Reshaping a nanobody against a LytTR family regulator

The starting design was a nanobody that set all three CDR loops against a LytTR family transcriptional regulator from Roseburia inulinivorans. Every structure and statement about binding here comes from computation, not experiment. Numbering runs sequentially along each chain rather than following an antibody scheme.

Target: MGVDQELQEAISAFLDKKEKESRILEITTREGKCCITVDDIIFLESRQHYLKICCENENYELRGRISDYETMLEKYGFVRVNIGFIINCKYIKTLKTKKIILCNGMEISIGSNRHDKVRHAYMVYVREKNKWKL

Starting nanobody: QVQLVESGGGLVQPRGSLRLSCAASGFTSSIFRVSWYRQAPGKEREMVSTIKFFTDTTNYSDSVKGRFTISRDNAKNTVYLHMNSLKPEDTAVYYCNANAYRGSPWGQGTQVTVSS

Predicted structure:
Amino acid sequence: MGVDQELQEAISAFLDKKEKESRILEITTREGKCCITVDDIIFLESRQHYLKICCENENYELRGRISDYETMLEKYGFVRVNIGFIINCKYIKTLKTKKIILCNGMEISIGSNRHDKVRHAYMVYVREKNKWKL
Amino acid sequence: QVQLVESGGGLVQPRGSLRLSCAASGFTSSIFRVSWYRQAPGKEREMVSTIKFFTDTTNYSDSVKGRFTISRDNAKNTVYLHMNSLKPEDTAVYYCNANAYRGSPWGQGTQVTVSS
């Protein structure tokens, strides 16, 4: 019973990791439809007339509201840090009281009532990342 | 905005070495990656090497693996391409390109000529 439960938990964790690494977001840009691996997204930014998705290799612009992505992306280690930004915790170098510093040095402010949510999301991400170091 | 300026090109003998520099200025904290491309006369521009700033991941085309090394110096906001064991086939204009928060700027290029 305990060994079978431990095996099932290990299989579930492995499948969850594979799904998160392989999750694809289909988007429609001005140049057509394309697919983005969610794990490669650095952040989403709400702009006046479009949503911007920044990845290391390429940036994308699409129609949409940033709020429509918030809940779905939370399962993949993202957090809404202010009204304009959803950040992938994978790319956070430093979490400060009022701002996030990304791995390349870019700084993004944390919205006033969001500090606890951002800190919690970052701690969950760090805990889940360490879960794979068996 | 980010501006890129290449330097270090020149004439070199086969099996020689050169170091190219890609100096970035402006909002350099907005850079996500830098890549080197090259274009020989009559040929399409091709990727040579990439360094991703968030993961520090590097990639190389098959034609330069083992001979070229990409690196960066954050204090100088500069990415280097160390080219060793140069061949006449490496003769091209070399360009750096970045992906950044506000676009994907290119430098103006630097000529590398490997004598035959």

The nanobody's F32 and F54 lay against a largely hydrophobic patch around target I42. Its R33, K52 and N99 gathered around the target loop from C55 to E58, while Y101 reached target F43 and E45. Each candidate was compared with the baseline, the best design up to that point.

The first candidate was R33N in CDR1, where arginine lay against target E56 and N57 and hydrogen-bonded to the N57 backbone. Predicted binding was weaker. Asparagine bonded to the E56 backbone instead, and the nanobody's N99 lost its contacts with target N57, E58 and N59. The long, positive side chain probably suited this acidic loop better.

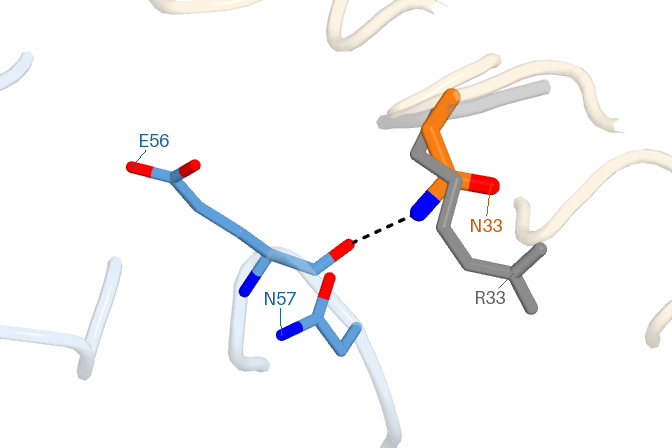
R33N beside target E56 and N57, with the old side chain gray, the new one orange and target residues blue. These views use one predicted model apiece and draw its polar contacts as dashes; the text counts only contacts that most of the models share.

Y101W changed a CDR3 tyrosine that touched target F43, E45, K52 and M106. It was a better predicted binder and became the baseline. Tryptophan kept the hydrogen bond to E45 and the backbone bond to K52, but traded packing on K52 for F85. Elsewhere, the nanobody's T55 gained hydrogen bonds to target E56, and its R102 formed a salt bridge with E45. The larger ring likely filled this hydrophobic site more fully while still offering a hydrogen-bond donor.

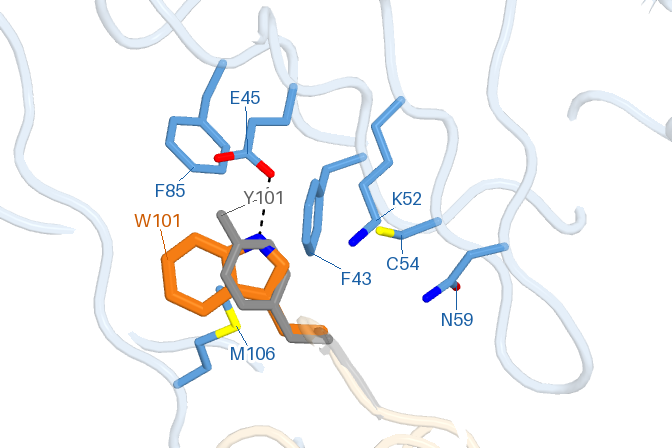
Y101W among target F43, E45, K52, F85 and M106.

S29R and S30R came together in CDR1, where S29 made a backbone hydrogen bond to target N104 and S30 only grazed it. The pair came out behind in the prediction. The arginines made the same contacts as the serines, leaving the drop unexplained.

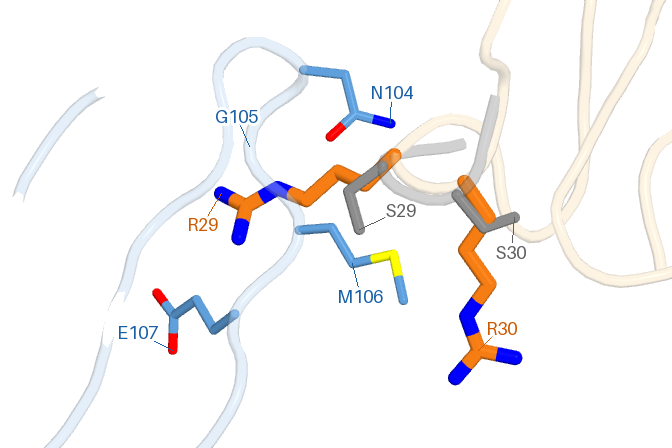
S29R and S30R near target N104, G105, M106 and E107.

K52I replaced a CDR2 lysine that rested on target E56. Predicted affinity fell sharply. Isoleucine still touched E56, but the nanobody's F32, R33 and F53 lost their contacts with it. A positive charge beside this glutamate may have helped organize the surrounding loops.

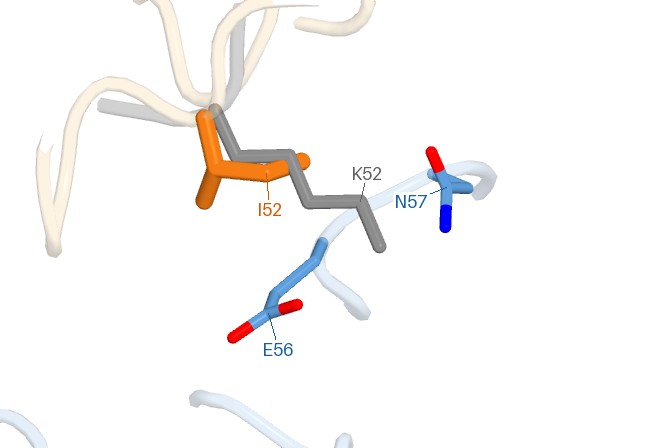
K52I beside target E56 and N57.

Another CDR2 candidate combined F53S and F54I. Both phenylalanines made backbone hydrogen bonds to target E56, and F54 also packed against I42, E56, Y91, L102, C103 and N104. This was a much poorer predicted binder. Both bonds disappeared, and isoleucine no longer reached E56 or L102. Its short, branched shape may have fitted badly, though the two changes could not be separated.

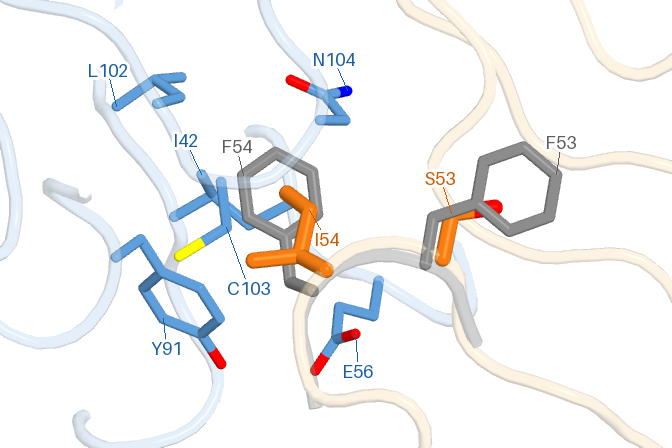
F53S and F54I with target I42, E56, Y91, L102, C103 and N104.

S30I and F32N altered the CDR1 serine that brushed target N104 and the ring that sat on target I42, F43, C54 and E56. Predicted binding was far weaker, and the nanobody could not be placed reliably. Putting a small polar group on a hydrophobic patch was a plausible cause, but S30I may have contributed.

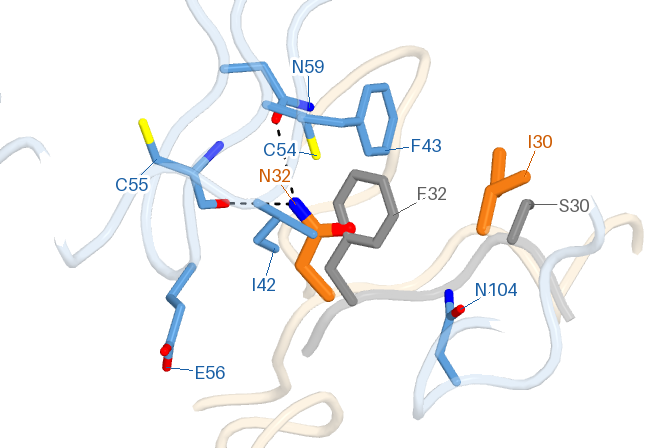
S30I and F32N near target I42, F43, C54, E56 and N104.

W101N exchanged the CDR3 tryptophan that contacted target F43, E45, F85 and M106. The change was predicted to be strongly deleterious, and no dependable binding position emerged. Asparagine can form hydrogen bonds, but it presumably lacked the reach and broad nonpolar face of either aromatic residue.

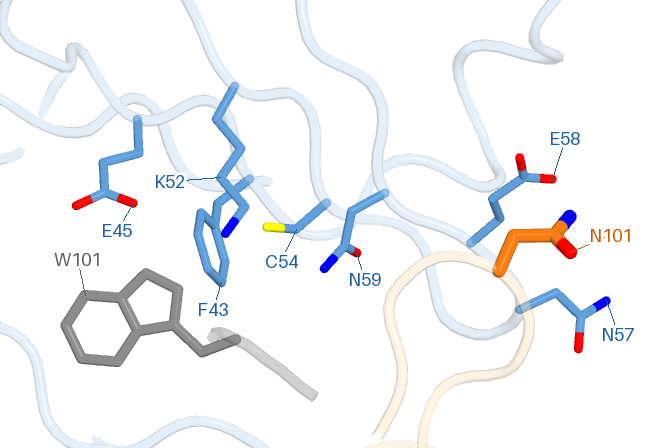
W101N laid onto the earlier design's pose, near target F43, E45, K52 and N59.

F54M was paired with G103S. The CDR2 phenylalanine occupied the patch around target I42, Y91 and L102, while the CDR3 glycine had no lasting target contact. The candidate came out ahead in the prediction, and both changes entered the baseline. Methionine kept the ring's contacts except target C103, serine made no consistent contact, and the nanobody's F53 lost its backbone bond to E56. A flexible side chain may have settled into the patch more comfortably, though this pair alone could not assign credit.

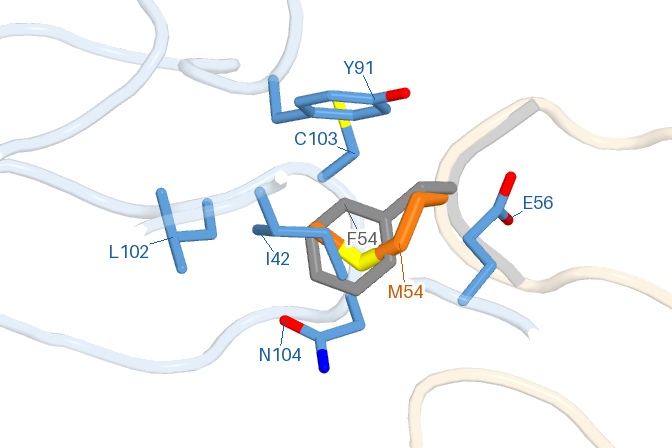
F54M among target I42, E56, Y91, L102, C103 and N104.

M54F then put phenylalanine back on that patch in place of methionine, leaving the nanobody's S103 in place. Predicted affinity fell, even though contact with target C103 returned. This isolated methionine as the preferred residue in this background, perhaps because a close fit mattered more than touching more residues.

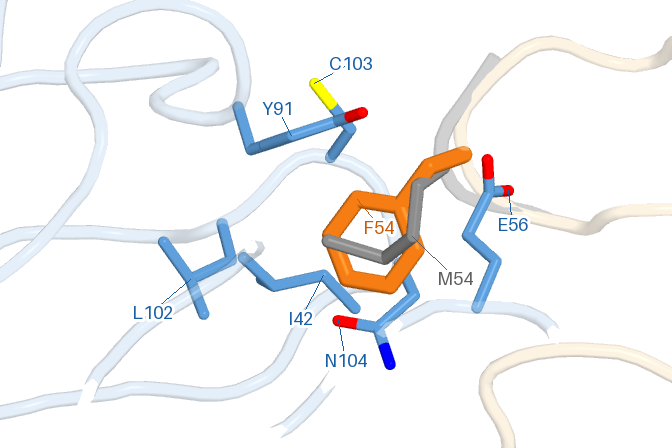
M54F among target I42, E56, Y91, L102, C103 and N104.

F32L substituted leucine for the CDR1 ring lying on target I42, F43, C54 and E56. It fell far behind in the prediction. Leucine touched only I42, suggesting that hydrophobicity was not enough and that the site needed the breadth of a ring.

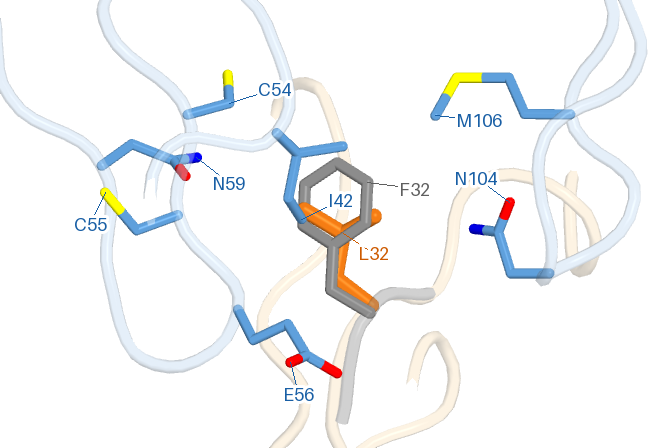
F32L near target I42, C54, E56 and N104.

A100Y enlarged a CDR3 alanine whose backbone hydrogen-bonded to target N59. Predicted binding was much weaker. The bond vanished and tyrosine scarcely met N59. The nanobody's S29 gained a backbone bond with target M106, its F32 picked up N104 and M106, and its R102 left the vicinity of the like-charged target R47. These shifts suggested that the bulky residue had nudged the nanobody into a less favorable position.

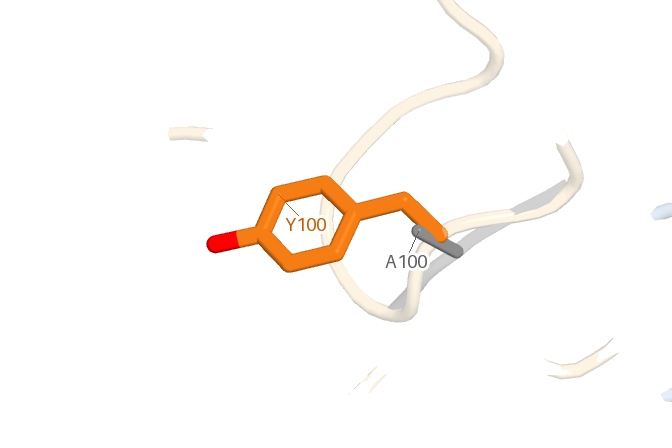
A100Y, with no target residue close enough to be drawn.

M54L and N99Y changed the CDR2 methionine on the target's I42 patch and the CDR3 asparagine that ran along target C55 to N59. Predicted affinity dropped steeply. Tyrosine still hydrogen-bonded along that stretch, but leucine lost E56 and L102, as isoleucine had. The nanobody's F32 and R33 also came off E56, and its T55 lost a backbone bond there. Either change could have disturbed the arrangement around this glutamate.

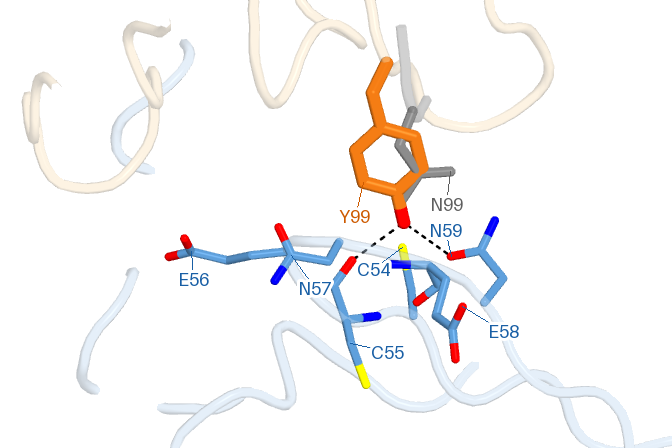
N99Y along target C54, C55, E56, N57, E58 and N59.

A100N placed asparagine at the CDR3 alanine that bonded through its backbone to target N59. The result was a far poorer predicted binder. The bond survived, so the contacts offered no explanation. Together with the tyrosine result, it suggested that the loop favored a small residue here.

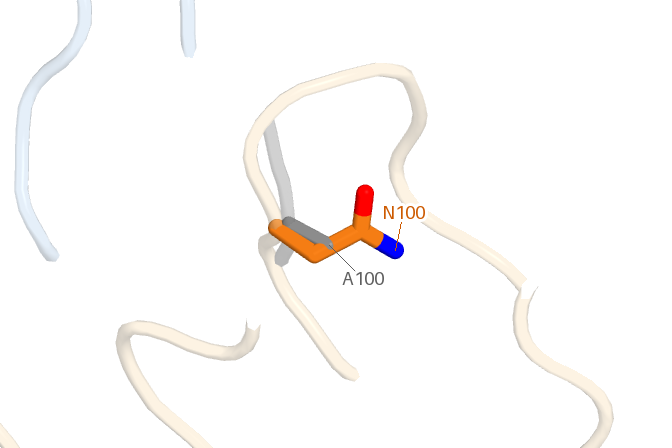
A100N, with no target residue near enough to be shown.

F53Y added a hydroxyl to a CDR2 ring that now only skimmed target E56, C103 and N104. It was predicted to be about neutral, and the baseline stayed. Tyrosine packed on N104, apparently too peripheral a contact to matter much.

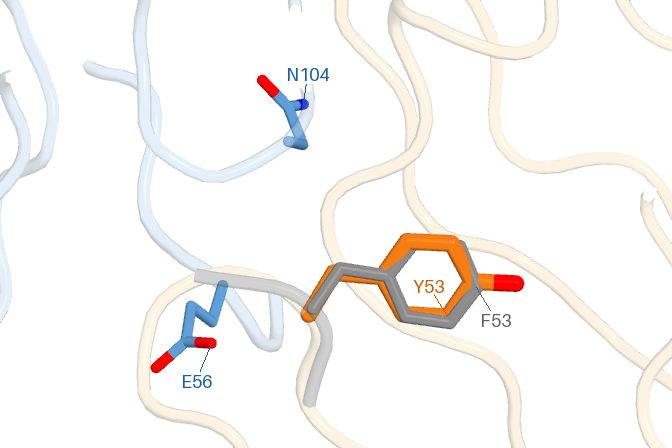
F53Y beside target E56 and N104.

F32N and F53L replaced the CDR1 ring on target I42, F43, C54 and E56 and the lightly engaged CDR2 ring. Predicted binding was far weaker, with no trustworthy placement on the target. F53L was never tried alone, but the earlier results at position 32 made loss of that ring the likelier cause.

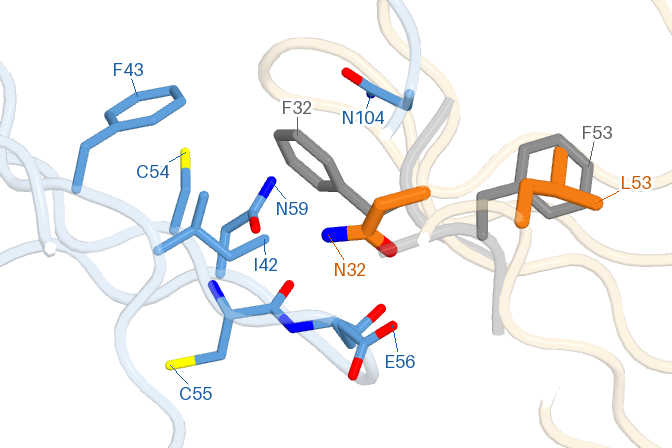
F32N and F53L laid onto the earlier design's pose, near target I42, F43, C54, E56 and N104.

The best design carried F54M, Y101W and G103S. It was a far better predicted binder than the start, with a confidently modelled interface.

Final nanobody: QVQLVESGGGLVQPRGSLRLSCAASGFTSSIFRVSWYRQAPGKEREMVSTIKFMTDTTNYSDSVKGRFTISRDNAKNTVYLHMNSLKPEDTAVYYCNANAWRSSPWGQGTQVTVSS

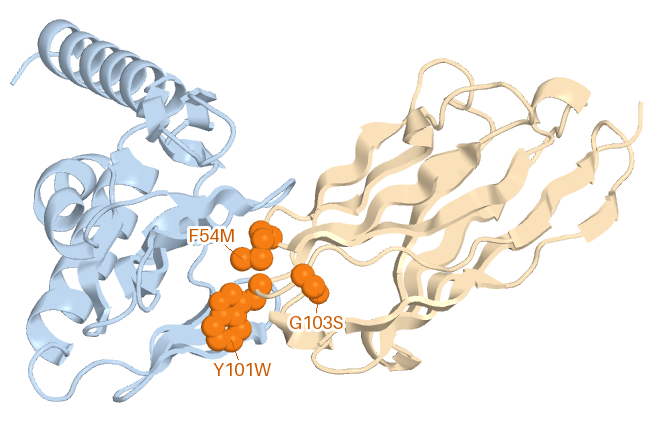
The final complex, with the target pale blue, the nanobody pale orange and side chains that differ from the start as orange spheres.

For this target, the predictions favored well-fitted hydrophobic side chains on either side of a polar grip on the E56 loop. The nanobody did best with phenylalanine at 32 over target I42 and F43, flexible methionine at 54 against target Y91 and L102, and tryptophan at 101, which reached target F85 and M106 while bonding to E45. The positive R33 and K52 suited the acidic loop, with the nanobody's T55 and N99 adding hydrogen bonds and its R102 pairing with target E45.

The predictions also favored keeping alanine at nanobody position 100, while position 53 tolerated either phenylalanine or tyrosine. They argued against shrinking the rings at 32 and 101, removing the charges at 33 and 52, enlarging 100, or putting arginines at both 29 and 30. Branched residues at 54 also looked unfavorable, although they were only tried alongside other changes.